# Substitutions in an antibody Fv designed against ThiS

The target was the sulfur carrier protein ThiS from Actinomycetes: MSRMQLVVNAVTADVDDAATIADVVRDLAGIAEPRGVAVALNGAVVPKASWAETRPADGDTIDVLTAVQGG

The starting Fv, numbered sequentially along each chain, was: VH: QVQLVQSGAEVKKPGSSVKVSCKASGYTFSLFPISWVRQAPGQGLEYLGIISPLLDRANYNEKFKGRVTITADKSTSTAYMELSSLRSEDTAVYYCARLSSLLSPGYYRVDVWGQGTMVTVSS VL: DVVMTQSPLSLPVTLGQPASISCRSSQSLLRSDGKNSLYWFQQRPGQSPRRLIYEASNRASGVPDRFSGSGSGTDFTLKISRVEAEDVGVYYCMQDLKGHETFGQGTKLEIK

Modelled complex:
């Protein structure tokens, strides 16, 4: 099975090399219904409408943010 | 205000373990990674590892893999670092630090440090 | 791992004179957005490290304009245009491109 390594919220994780941003949000971050969730891929915001069709590459950096952030 | 408050100084014998806590306040704990760094007396800073409470996943400096365990308790907004099989060389001030991507989405930077915890390992 | 190498390790400076600290990384720190994942910290005696410069060249809030950072890729420089007594301490460069932080050895700045 082909795997790739991503850096998600500063922590490395191994995922299927076919994984999309949508898969990362659901499966790694555990967010099934992503209200108020923003994602950046290598510093560029990925619109929610594009998550299911955006595939990161090995070594890519992903930041998942939720609207419940306090200060 | 964002704050990281660490547990107090500890004196340990060689071969034992130490667990340092880092209690976060003033922000949503789960959304920001916490890294752990140490500084031996008169020496530079050395990275131990990092945890994402959101992912409940930690990464470790390979030098310390097998001896360091980093965990987070979201219900108490507290991160922990445990170092086992202590040696005199592990005598150091241990810091937790918060990383933030708020100013550069997708890229994390240290923005807040804890006050440090002195761990002394001696017979 | 990315190795960070600082030079010099000891930097005695006369008050009011400039100081320059070099940091070299074993791998490029340049991100896809064109910014470098390189940071400078100051640690005054007895204190926690304080952020000085982020992304190679940006001063953190509250940092005097006599501090500046430059460089890209693998070679970076911290400069202090006029050293003041309060600048005594140890200066570290750090990278966190892959989320695995590594630090330079530190440069001890002293007033001679």
């Amino acid at each position: 099975m082909s795997r790739m390594q991503l850096v998600v919220n500063a922590v490395t994780a191994d995922v299927d090399d076919a994984a999309t941003i949508a898969d990362v949000v659901r499966d790694l971050a555990g967010i099934a219904e992503p209200r108020g969730v923003a994602v950046a891929l290598n510093g560029a915001v990925v619109p929610k409408a594009s998550w299911a069709e955006t595939r990161p590459a090995d070594g890519d950096t992903i930041d998942v943010l939720t609207a419940v952030q306090g200060g | 205000q964002v704050q990281l408050v660490q547990s107090g100084a500890e004196v340990k014998k060689p071969g034992s373990s130490v667990k340092v806590s880092c209690k976060a306040s003033g922000y949503t704990f789960s959304l920001f990674p916490i890294s752990w760094v140490r500084q031996a007396p008169g020496q530079g800073l050395e990275y131990l590892g990092i945890i994402s409470p959101l992912l409940d996943r930690a990464n470790y400096n390979e030098k310390f893999k097998g001896r360091v365990t980093i965990t987070a308790d979201k219900s108490t907004s507290t991160a922990y670092m445990e170092l086992s099989s202590l040696r005199s060389e592990d005598t150091a001030v241990y810091y937790c630090a918060r990383l933030s991507s708020l100013l550069s989405p997708g890229y994390y930077r240290v923005d807040v440090w804890g006050q440090g915890t002195m761990v002394t390992v001696s017979s | 791992d990315v190795v960070m190498t600082q030079s010099p390790l000891s930097l005695p400076v006369t008050l009011g004179q400039p100081a320059s600290i070099s940091c070299r990384s074993s791998q490029s720190l340049l991100r896809s957005d064109g910014k470098n994942s390189l940071y400078w910290f100051q640690q005054r005696p007895g204190q926690s490290p304080r952020r000085l410069i982020y992304e190679a060249s940006n001063r953190a809030s509250g940092v005097p304009d006599r501090f500046s950072g430059s460089g890209s890729g693998t070679d970076f420089t911290l400069k202090i245009s006029r050293v003041e007594a309060e600048d005594v301490g140890v200066y570290y460069c750090m990278q966190d491109l892959k989320g695995h932080e590594t630090f330079g050895q530190g440069t001890k700045l002293e007033i001679k």

Every structure and binding outcome described here was predicted by computation, and none was measured in an assay.

## Across the VH loops

Step 1 made VH S101T in CDR-H3. The template, meaning the best design so far, was the starting Fv, which had no reliable pose on the target, so its contacts were unknown. Compared with that template, the substitution was predicted to preserve affinity. The pose remained uncertain, and the extra methyl group was not kept.

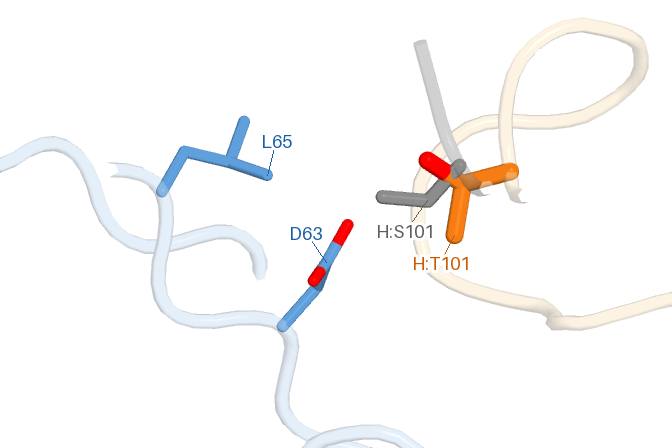
VH S101T is shown with target D63 and L65, with the old side chain in gray, the new one in orange and target residues in blue. The close-ups each come from a single predicted structure, whose polar contacts are dashed; only those that persist from model to model count as bonds in the text.

Step 2, VH L54F, put an aromatic ring in place of a CDR-H2 leucine whose partners were unknown. The variant's predicted affinity was maintained, and the template stayed. The Fv still could not be placed with confidence, so no contact explained the tolerance.

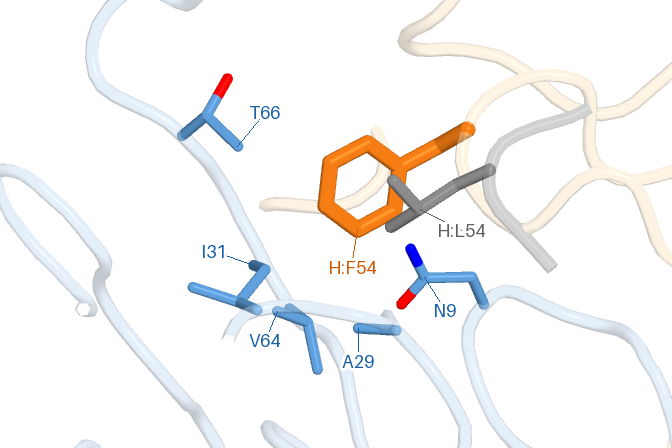
VH L54F is shown with target N9, A29, I31, V64 and T66.

Step 3, VH P105A, removed a CDR-H3 proline, likewise without assignable contacts. The computed outcome against the template was a wash. The alanine only grazed target G43, and freeing the backbone from the proline ring apparently offered little. Proline was retained.

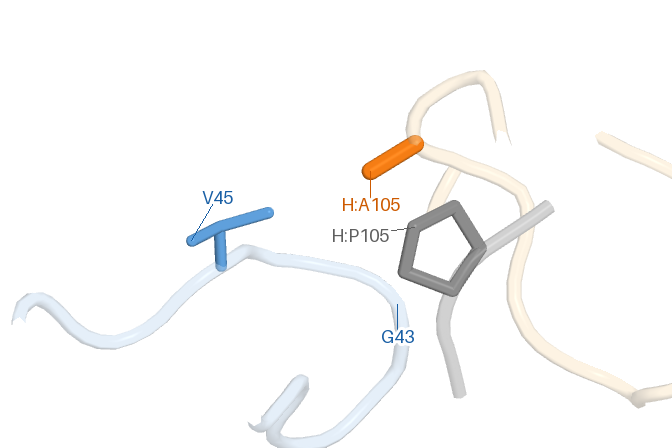
VH P105A is shown with target G43 and V45, with the old binder laid onto the new pose.

Step 4, VH L55K, introduced a positive charge in CDR-H2, where the leucine's contacts were unresolved. The substitution hurt predicted binding and was dropped. No dependable pose emerged, so a preference for a nonpolar side chain here was only an inference.

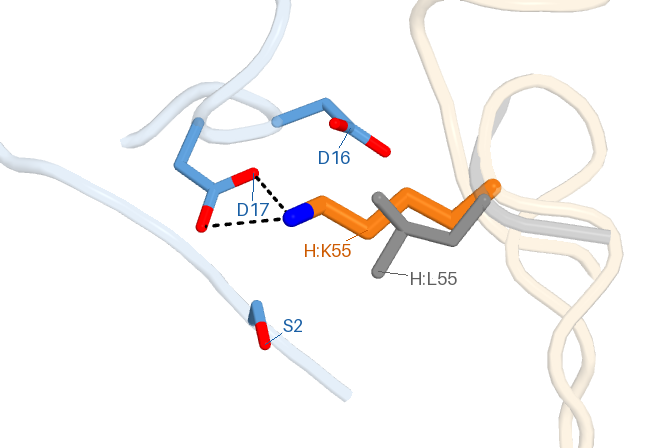
VH L55K is shown with target S2, D16 and D17, with the old binder laid onto the new pose.

Step 5, VH L99D, placed a negative charge at the start of CDR-H3, replacing a leucine with no known partner. It was predicted to leave affinity about where the template had it, and was not adopted. The aspartate brushed target A10, perhaps too lightly to matter.

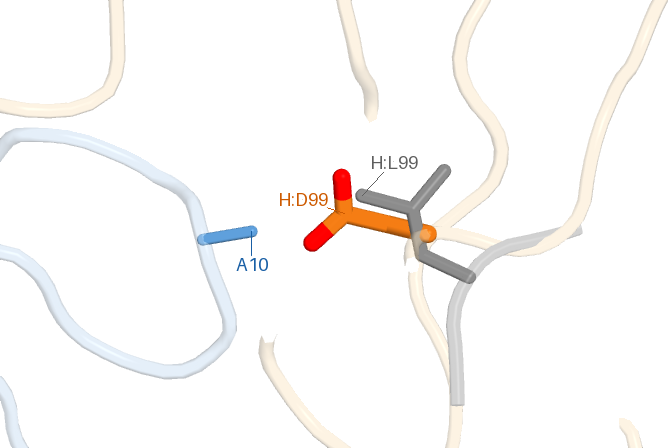
VH L99D is shown with target A10.

Step 6, VH T28S, trimmed a methyl group from a CDR-H1 threonine whose contacts were also undefined. Modelled affinity held steady, leaving the template unchanged. The serine made no lasting contact with ThiS, which suggested a position outside the main interface.

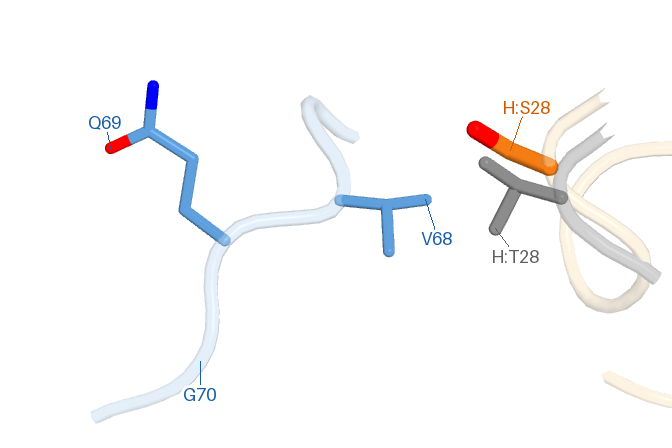
VH T28S is shown with target V68, Q69 and G70.

Step 7, VH S52T, added a methyl group to a CDR-H2 serine that could not be located against the target. The predicted outcome was a loss, and serine stayed. Branching next to the backbone may have crowded the site, but the variant's pose was too uncertain to show this.

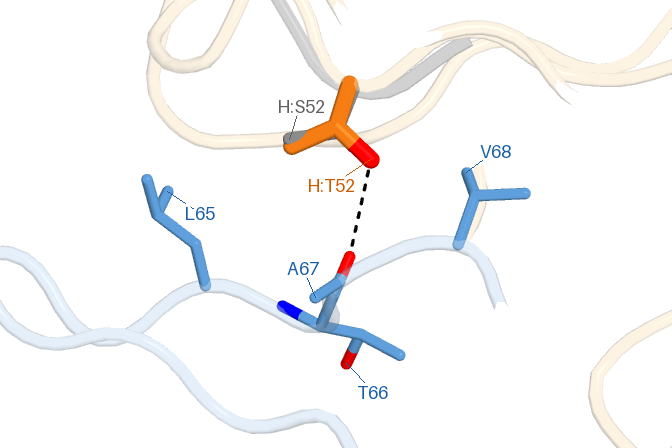
VH S52T is shown with target L65, T66, A67 and V68, with the old binder laid onto the new pose.

## Along CDR-H3

Step 8, VH Y108W, enlarged an aromatic residue whose contacts were unknown. This neither helped nor hurt predicted binding, so it was not kept. The tryptophan lay against target N9, A10, D63 and L65 and hydrogen-bonded to D63. Plausible contacts like these were evidently no guarantee of a better design.

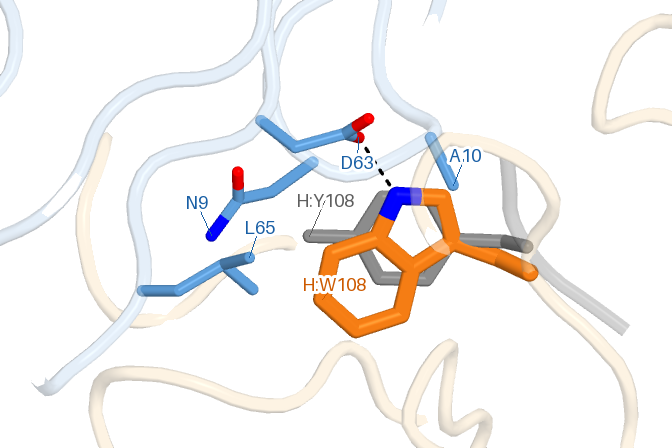
VH Y108W is shown with target N9, A10, D63 and L65.

Step 9, VH Y108N, exchanged the same tyrosine for a small polar amide. Compared with the template, it was predicted to enhance affinity, and this variant became the new template. The asparagine had no persistent contact with ThiS, so direct contacts did not explain the gain. Since tyrosine and tryptophan fared alike, one possibility was that shedding a bulky ring let the rest of the loop settle against the target.

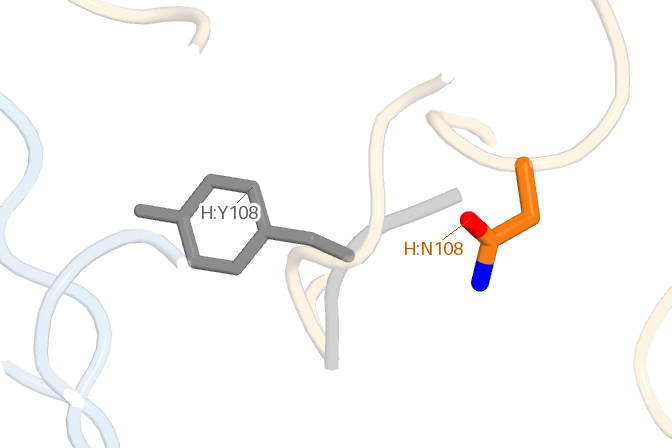
VH Y108N is shown with the old binder laid onto the new pose and no target residue close enough to draw.

Step 10, VH L102N, replaced a leucine that rested against target N9 and D63 in the new template. The variant's predicted affinity decreased, and leucine was retained. The asparagine lost target N9 and only skimmed D63. Although both target residues are polar, leucine's shape and nonpolar bulk probably fitted this patch better than a hydrogen-bonding amide did.

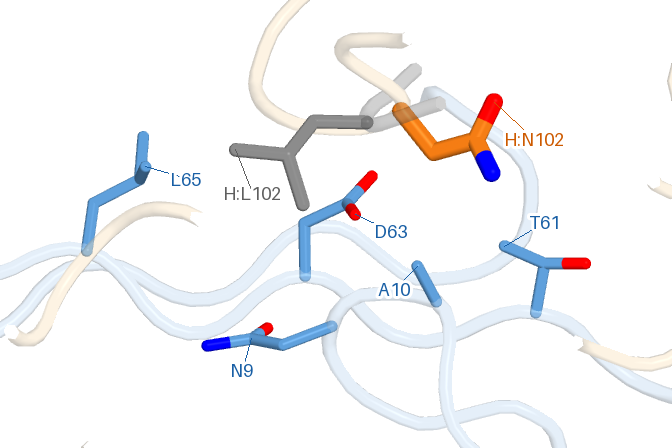
VH L102N is shown with target N9, A10, T61, D63 and L65.

Step 11, VH L103R, altered the next leucine, which packed against target N42, G43 and T61 and made a backbone hydrogen bond to target D63. The computed outcome was a gain, and the substitution joined VH Y108N in the template. Arginine kept the T61 contact and the backbone bond but gave up N42 and G43, so no added contact accounted for the result. Its positive charge may have suited the surroundings of the acidic D63, although no salt bridge was seen.

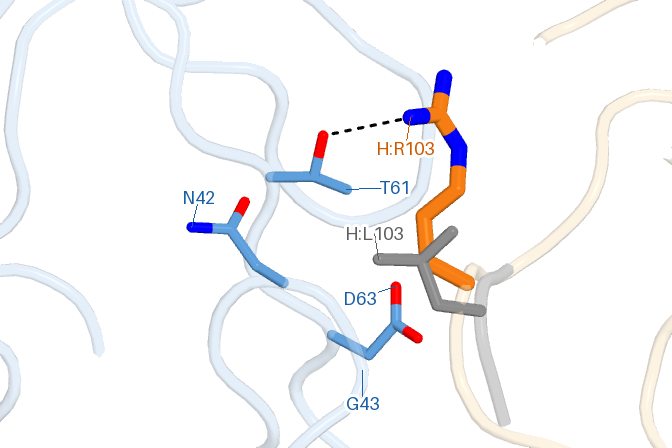
VH L103R is shown with target N42, G43, T61 and D63.

## CDR-H2 and CDR-L3 beside target V11 and T12

Step 12, VH S52M, lengthened the CDR-H2 serine, which in this template sat against target V11. The substitution hurt predicted binding severely and was discarded. The Fv no longer had a reliable pose. Together with the loss from threonine in step 7, this suggested a tight space with room for only a small side chain.

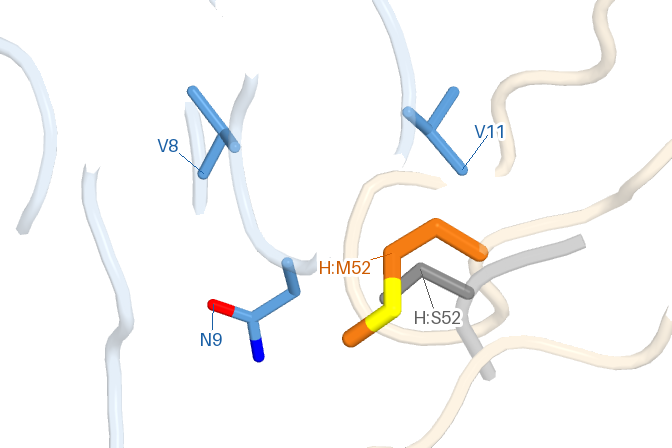
VH S52M is shown with target V8, N9 and V11.

Step 13, VL K98G, removed the side chain of a CDR-L3 lysine whose backbone hydrogen-bonded to target T12. Relative to the template, it was predicted to reduce affinity, so lysine stayed. The glycine made no steady contact, and the pose shifted. VH L31 lost target L65, VH L54 lost target T66, and VH S104 lost its backbone bond to target D63. Glycine's flexibility may have loosened a loop that helped orient the whole Fv.

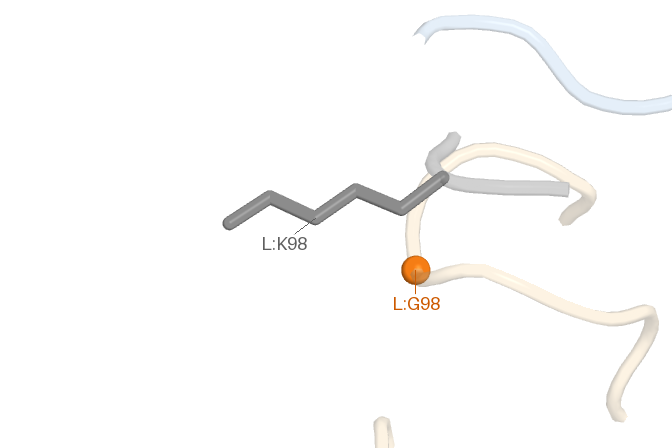
VL K98G is shown with the old binder laid onto the new pose and no target residue close enough to draw.

## CDR-H3 beside target D63

Step 14, VH L102V, put a shorter, β-branched side chain in place of the leucine that touched target N9 and D63. The variant's predicted affinity fell sharply, and it was set aside. Valine reached D63 but not N9. Elsewhere, VH L31 moved from target L65 to T66, VH L54 lost target T66, and VH S104 lost its side-chain hydrogen bond to target D63, while VH N59 gained one to target T12. Both replacements at VH 102 had lost target N9, suggesting that leucine's reach and shape mattered beyond its hydrophobicity.

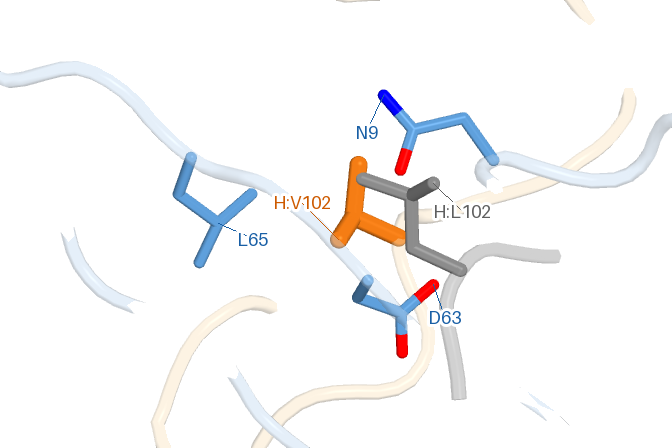
VH L102V is shown with target N9, D63 and L65.

Step 15, VH S104M, replaced a serine that hydrogen-bonded to target D63 through both backbone and side chain. Against the template, the predicted outcome was a gain, and the substitution was kept. Methionine preserved the backbone bond and packed against target A40 and L65. VH N59 also gained a hydrogen bond to target T12, while VL K98 lost its backbone bond to that residue. Covering a nonpolar patch was probably worth more than the serine hydroxyl's bond.

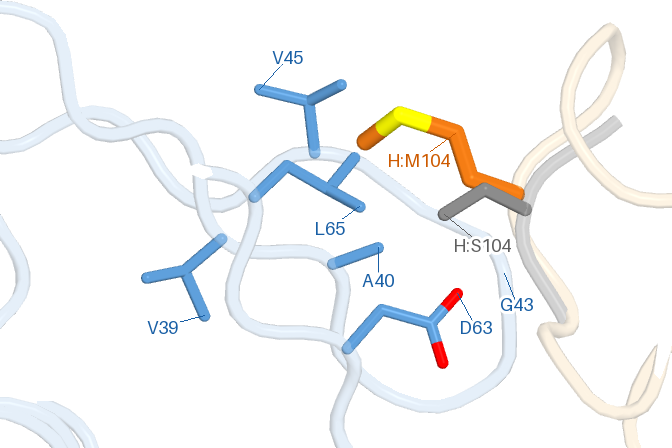
VH S104M is shown with target V39, A40, G43, V45, D63 and L65.

## The interface as a whole

The best design carried VH L103R, S104M and Y108N. It had a confidently modelled interface and was predicted to bind far better than the starting Fv.

Its sequence was: VH: QVQLVQSGAEVKKPGSSVKVSCKASGYTFSLFPISWVRQAPGQGLEYLGIISPLLDRANYNEKFKGRVTITADKSTSTAYMELSSLRSEDTAVYYCARLSSLRMPGYNRVDVWGQGTMVTVSS VL: DVVMTQSPLSLPVTLGQPASISCRSSQSLLRSDGKNSLYWFQQRPGQSPRRLIYEASNRASGVPDRFSGSGSGTDFTLKISRVEAEDVGVYYCMQDLKGHETFGQGTKLEIK

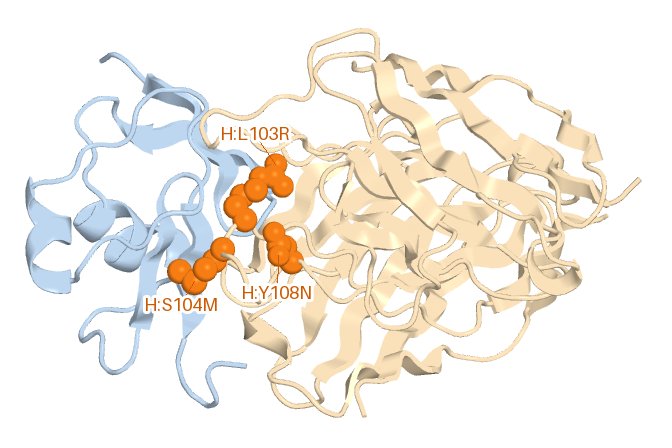
The whole final complex is shown with the target in pale blue, the binder in pale orange and the side chains that differ from the start as orange spheres.

The predictions favored an interface carried by VH, with CDR-H3 lying along the target strand that holds D63 and L65. They preferred leucine at VH 102 against target N9 and D63, arginine at VH 103 against target T61, and a long nonpolar methionine at VH 104 over target A40 and L65. The backbones of VH 103 and 104 both bonded to target D63. At VH 108, a small polar residue was preferred to an aromatic one, even without touching the target.

In CDR-H2, the models favored a small serine at VH 52 against target V11 and a nonpolar leucine at VH 55 against target V8, N9, L28 and A29. VH L54 covered target A29, V64 and T66, though phenylalanine had been tolerated there in the starting Fv. Other contacts were never tested by substitution: VH L31 and Y107 met target L65, VH P33 met target A10, VH R57 met target V11 and A13, and VH N59 met target V11 and T12.

The predictions argued against enlarging VH 52, putting lysine at VH 55, making VH 102 shorter or polar, and placing glycine at VL 98. They favored side chains sized to their sites, with nonpolar ones over the target's hydrophobic patches and the backbone bonds to target D63 left intact.